# Fitting a helical minibinder to a charged endonuclease surface

A surface rich in arginine and lysine poses an awkward chemical problem. Its charged groups offer salt bridges and hydrogen bonds, but water already serves them well, and a binder must make up for any water it displaces. On this endonuclease, those basic residues lie among acidic and hydrophobic ones, so neighboring binder positions face very different surroundings.

Here a 76-residue minibinder is changed one mutation at a time, and each variant is compared with the best design so far. All structures and outcomes come from a structure prediction model, and real binding may differ.

Target sequence: MTRINLLDPSLLTDQHLIAEYRELPRVFTLALKAYGKPIKIPANYVLGTGHVKFFYNKLKFLEQRQNVLIQECKNRGFNVSFEKTDFIFPKSWYNDYIPSETDIMLSKSRLDEKIAQKPDWYKYYGKKLESK

Starting binder: SRAAIERLARIVERALDAAEQPGQDLGRLLVILDDASPALFELDQDDESGLPEALAERWMDQLDEAYWEVFRKSNQ

In the starting model, binder helix 2 runs past target residues R22, R26 and L30. Helix 3 reaches from the target's N-terminal region to its I18, F78 and W121.

## 1. D34->N

D34->N, in helix 2, is expected to enhance affinity. The aspartate forms salt bridges with target R22 and R26. Asparagine, similar in size but neutral, hydrogen bonds to R22 and keeps the backbone hydrogen bond to R26. Farther along, binder Q45 gains hydrogen bonds with target K53.

A neutral partner may suit these arginines because it costs less to strip of water, though the gain could also come from the adjustment around Q45. N34 is carried forward.

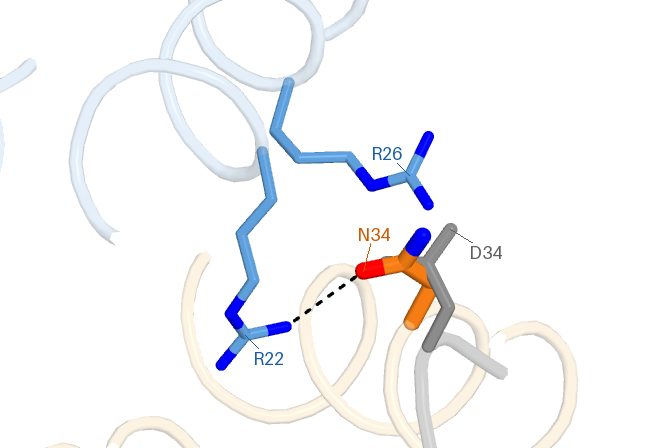
D34->N beside target R22 and R26, with the old side chain in gray, the new one in orange and target residues in blue. Each close-up shows one of several predicted models, with close polar atoms joined by dashes; the text goes by what most predictions agree on, which may be fewer bonds.

## 2. Q45->N

Predicted affinity is about the same with Q45->N in helix 2. Glutamine rests against target V52 and K53 and hydrogen bonds to the latter's backbone. The shorter amide loses that bond but retains the V52 contact and the bond from its own backbone to K53, which may be enough. The design keeps Q45.

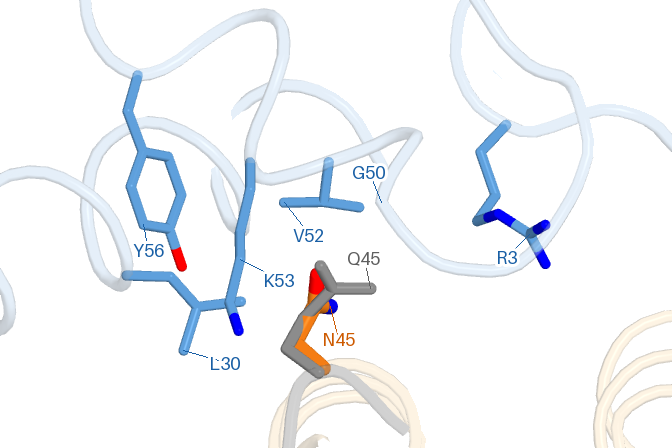
Q45->N among target residues including L30, V52 and K53.

## 3. E53->K

Reversing a helix 3 charge with E53->K is expected to leave affinity essentially unchanged. Glutamate touches target G48 and hydrogen bonds to the backbone of T49, while lysine simply lies against T49. Neither forms a salt bridge to the target, which may explain why charge matters little here. E53 stays.

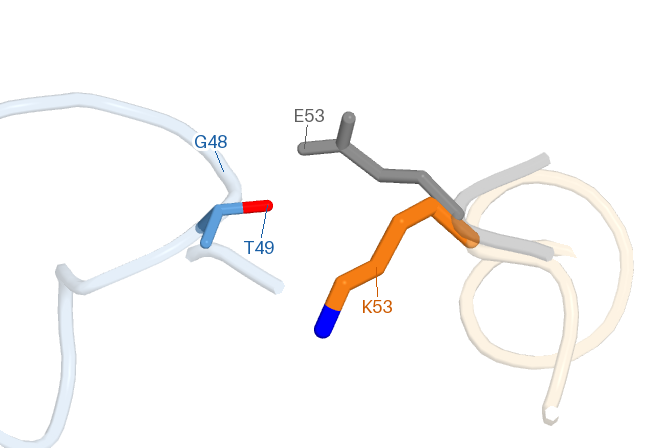
E53->K next to target G48 and T49.

## 4. E42->Y

The helix 2 mutation E42->Y is predicted to destabilize the complex severely. Glutamate contacts target L30 and pairs with K33, whereas tyrosine finds no lasting partner. Binder N34 and S37 also lose their hydrogen bonds to target R22, suggesting that the bulky ring disturbs how the helix sits. The variant is dropped.

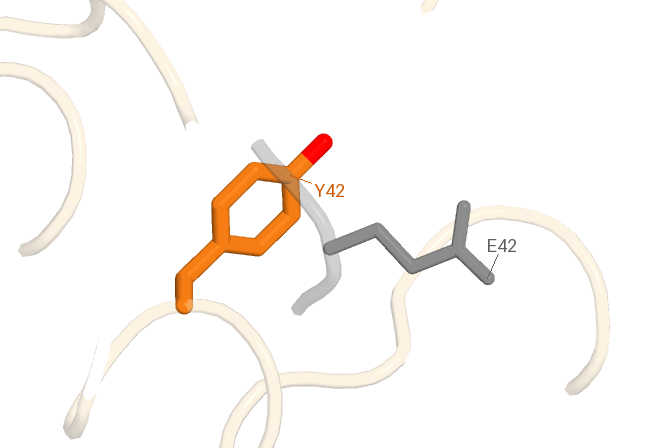
E42->Y, with the old binder laid onto the new pose and no target residue near enough to draw.

## 5. N34->Q

Lengthening the amide with N34->Q is expected to reduce affinity. In place of asparagine's hydrogen bond to the target R22 side chain, glutamine bonds to that residue's backbone and leans on R22 and R26. More contact is not necessarily better: the shorter, less flexible side chain probably places its amide more favorably. N34 remains.

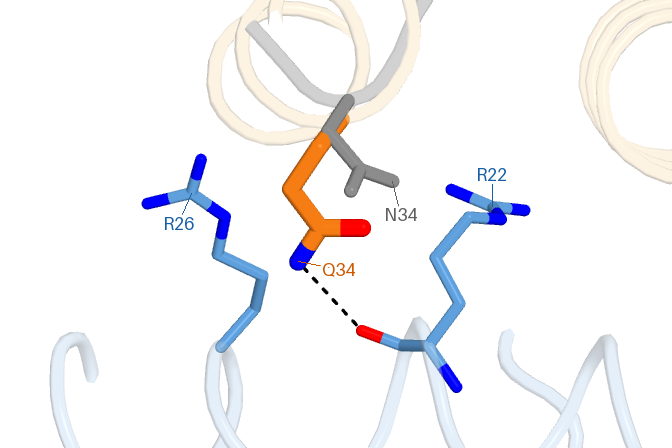
N34->Q with target R22 and R26.

## 6. S37->R

With S37->R in helix 2, the complex is predicted to be less stable. Serine hydrogen bonds to target R22. Arginine reaches target E23 for a salt bridge, but also brings its positive charge close to R22. That repulsion and the lost hydrogen bond plausibly outweigh the new pairing, and serine is retained.

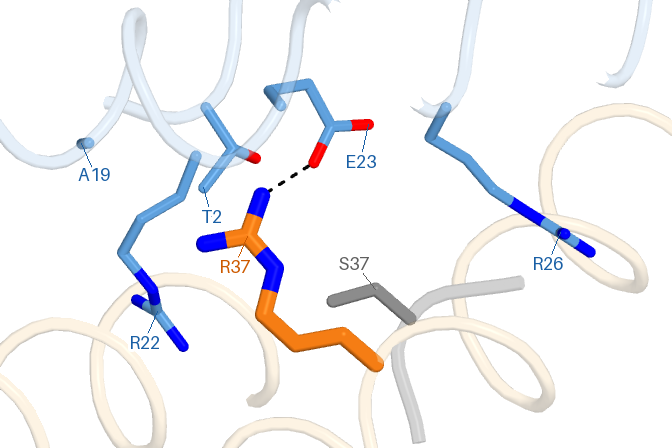
S37->R near target residues including R22, E23 and R26.

## 7. E65->K

E65->K, in helix 3, makes no appreciable difference to predicted stability. A salt bridge with target K118 gives way to a close approach of like charges, while contact with target W121 persists. Water may screen the charges, or new packing by binder L40 and F41 may compensate. The best design so far keeps E65.

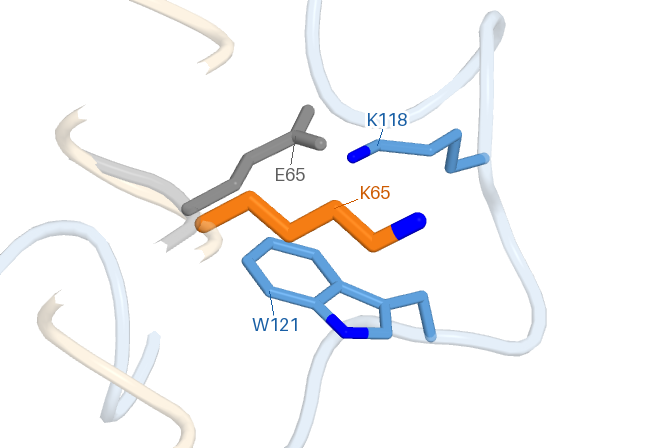
E65->K alongside target K118 and W121.

## 8. W68->S

A reduction in affinity is expected from W68->S in helix 3. The broad tryptophan ring lies against target D14, Q15, I18, F78 and W121, and serine reaches only W121. Uncovering this largely hydrophobic patch is the likely cost, together with the hydrogen bonds that helix 2 loses to target R22. W68 is kept.

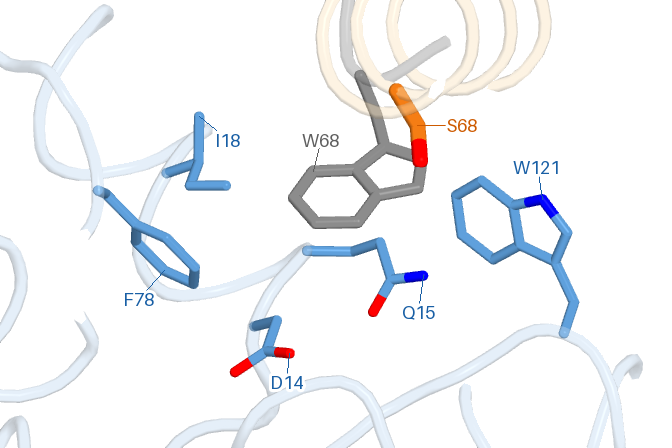
W68->S with target D14, Q15, I18, F78 and W121.

## 9. M60->E

M60->E, midway along helix 3, is expected to reduce affinity sharply. Methionine lies against target R3. Glutamate keeps that contact, touches T2 and adds a salt bridge to R3, but binder D61 loses its hydrogen bond to the target M1 backbone. The salt bridge probably cannot repay the cost of putting a charge where a nonpolar chain fits. Methionine stays.

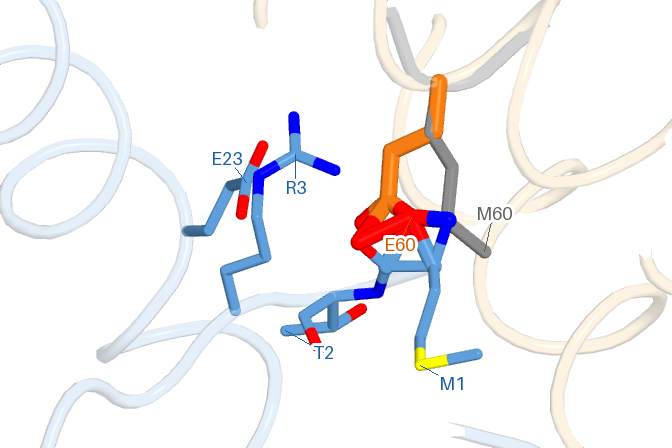
M60->E beside target M1, T2, R3 and E23.

## 10. F41->K

Strong destabilization is predicted for F41->K in helix 2. Phenylalanine nestles among target R3, E23, R26 and L30, where even the charged residues offer hydrocarbon segments to a ring. Lysine exchanges all this for a hydrogen bond to the target T2 backbone. The lost packing likely explains the result, and F41 is retained.

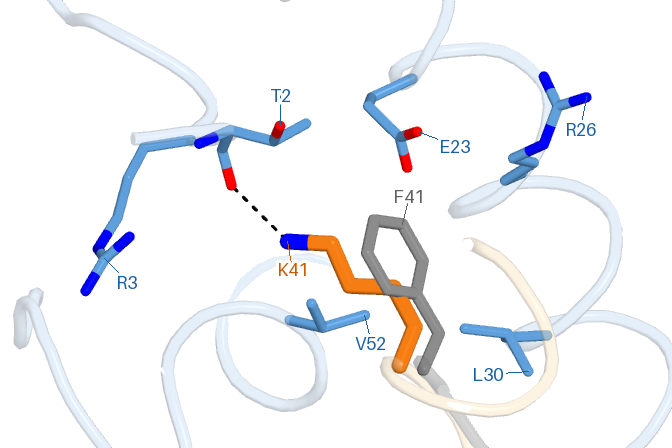
F41->K amid target T2, R3, E23, R26, L30 and V52.

## 11. L63->Q

In helix 3, L63->Q is predicted to destabilize the complex greatly. Leucine only grazes target R22, while glutamine hydrogen bonds to target E23 and the M1 backbone. The binder shifts, however, and its N34 and S37 lose their bonds to R22. Leucine may support the binder's shape or seating more than its slight target contact suggests. It stays in place.

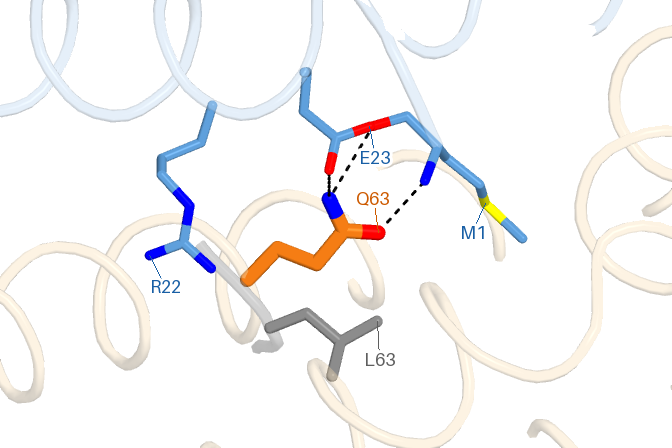
L63->Q near target M1, R22 and E23.

## 12. D64->W

D64->W, also in helix 3, is expected to lower affinity. Aspartate touches target M1 and A19 and forms a salt bridge with R22, despite lying near the acidic E23. Tryptophan instead contacts target Q15, I18, A19 and W121. The added packing apparently fails to replace the pairing with R22, and D64 is kept.

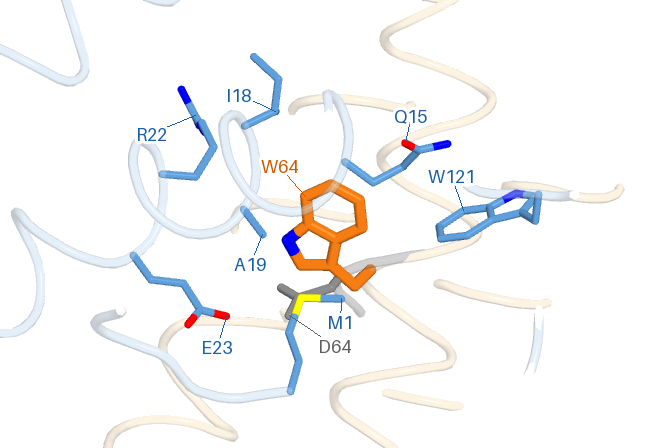
D64->W among target residues including Q15, I18, A19, R22 and W121.

## 13. D44->Y

The helix 2 mutation D44->Y is predicted to destabilize the complex. A salt bridge with target R3 is traded for ring contact with target M1. Binder N34 and Q45 also lose hydrogen bonds to target R22 and K53, respectively, so the cost may be spread along the helix. The variant is set aside.

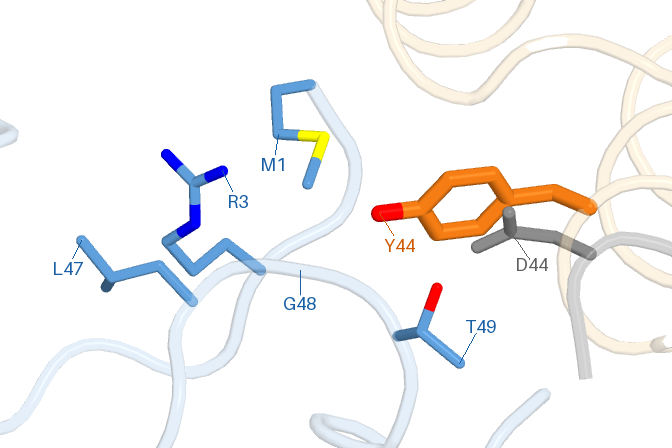
D44->Y with target M1, R3, L47, G48 and T49.

## 14. N75->Q

N75->Q, at the end of helix 3, is predicted to stabilize the complex. Asparagine touches target F78 and hydrogen bonds to the backbone at G77 and N79. Glutamine gives up the G77 bond, keeps the other contacts and also lies against N79, while binder F71 gains contact with target V80.

The extra reach may let this end of the helix settle against the target loop. Binder D44 loses its salt bridge to target R3, so that pairing seems dispensable. Q75 joins N34 in the best design so far.

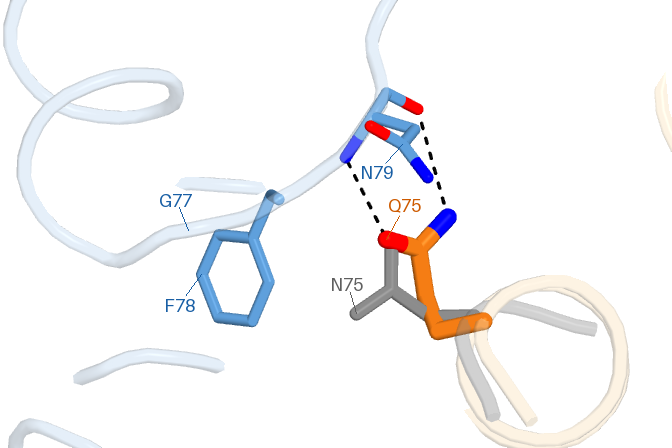
N75->Q beside target G77, F78 and N79.

## 15. E42->F

A large drop in affinity is expected with E42->F. Like tyrosine, phenylalanine gives up glutamate's contacts with target L30 and K33 and makes no consistent ones of its own. The binder shifts, and its N34 and S37 again lose their bonds to target R22. Since both rings fare badly, aromatic bulk is a likelier cause than tyrosine's hydroxyl. E42 remains.

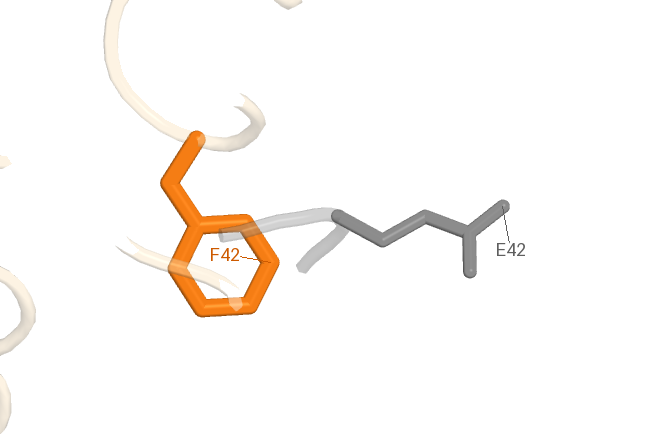
E42->F, with the old binder superimposed on the new pose and no target residue within drawing range.

## 16. M60->Q

M60->Q is predicted to destabilize the complex markedly. Methionine here contacts target M1 and R3, whereas glutamine turns to target T2 and hydrogen bonds with it. Both a charged and a neutral polar replacement are costly, which points to a preference for a nonpolar side chain. M60 is retained.

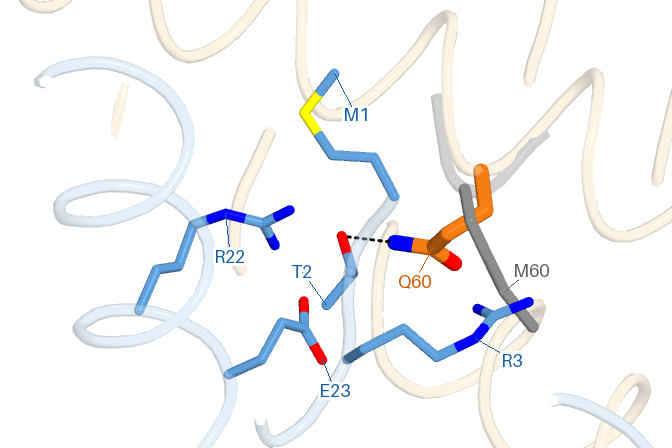
M60->Q near target M1, T2, R3, R22 and E23.

## 17. F41->R

Affinity is expected to fall steeply with F41->R. The ring contacts target R3, E23, R26, L30 and V52, while arginine engages only E23, forming a salt bridge. As with lysine, a new polar interaction appears to be a poor substitute for broad hydrophobic packing. Phenylalanine stays.

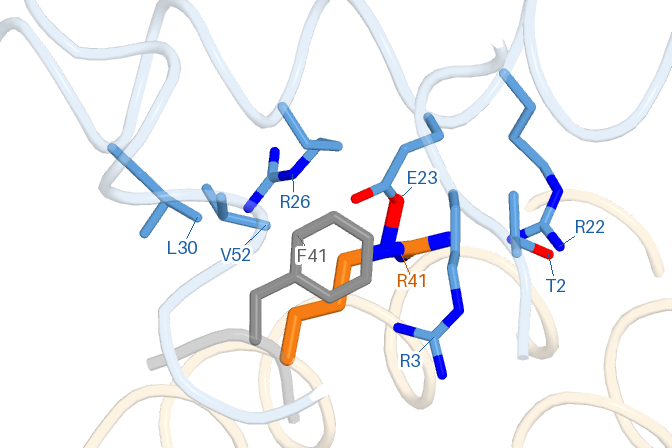
F41->R among target residues including R3, E23, R26, L30 and V52.

## 18. P38->T

P38->T, in helix 2, is expected to enhance affinity. Proline rests against target R26, whereas threonine's hydroxyl gives it the means to hydrogen bond there, and a bond forms. Binder N34 also gains a side-chain bond to R26, F41 reaches target V27, and Q45 touches target L30. Removing a proline may additionally let the helix relax into a better fit.

Binder E42 loses its salt bridge with target K33, suggesting that this loss alone does not explain the aromatic variants at position 42. T38 is carried forward.

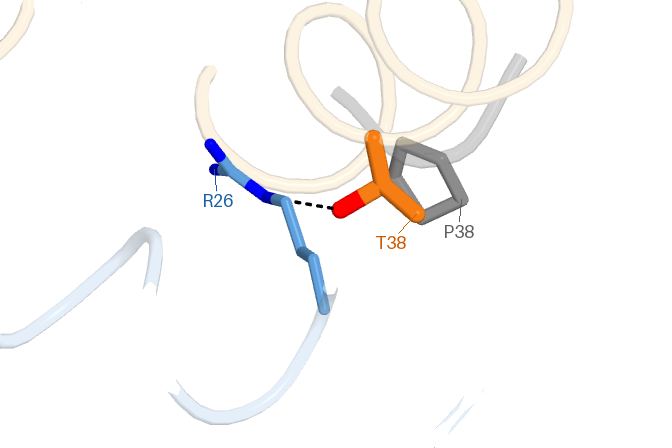
P38->T beside target R26, with the old binder laid onto the new pose.

## What this target wants from a binder

The best design overall combines D34->N, N75->Q and P38->T: SRAAIERLARIVERALDAAEQPGQDLGRLLVILNDASTALFELDQDDESGLPEALAERWMDQLDEAYWEVFRKSQQ

Its predicted affinity is far better than that of the starting binder, and its interface is modelled with confidence.

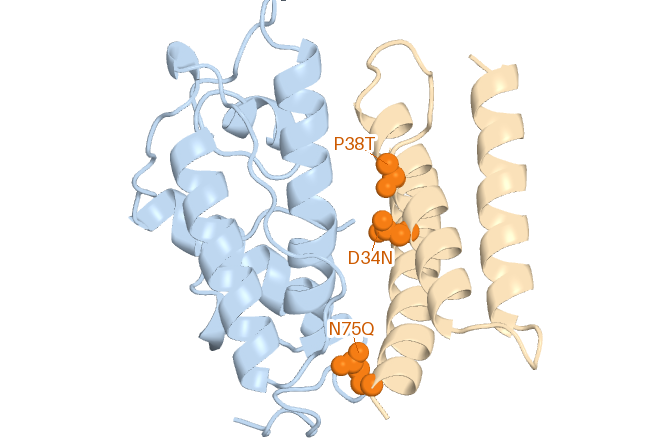
The final complex, with the target in pale blue, the binder in pale orange and the side chains that differ from the start as orange spheres.

The predictions favor hydrophobic anchors on both contacting helices. Binder F41 supplies an aromatic ring for the patch around target V27, L30 and V52, and binder M60 offers a nonpolar chain to target M1. Binder W68, flanked by Y67 and F71, covers the patch formed by target I18, F78 and W121.

Around target R22 and R26, the favored arrangement is a row of short, neutral hydrogen-bonding residues, binder N34, S37 and T38, backed by the acidic D64. At binder position 75, the longer amide of glutamine suits the target loop around N79. Binder positions 45, 53 and 65 tolerate the substitutions tried.

The models argue most strongly against positive charges at binder position 41, polar replacements at 60 or 63, and aromatic rings at 42. They also disfavor larger side chains at 34, 37, 44 and 64, and a small one at 68. On this charged surface, a new salt bridge is not predicted to be worth the loss of a hydrophobic anchor.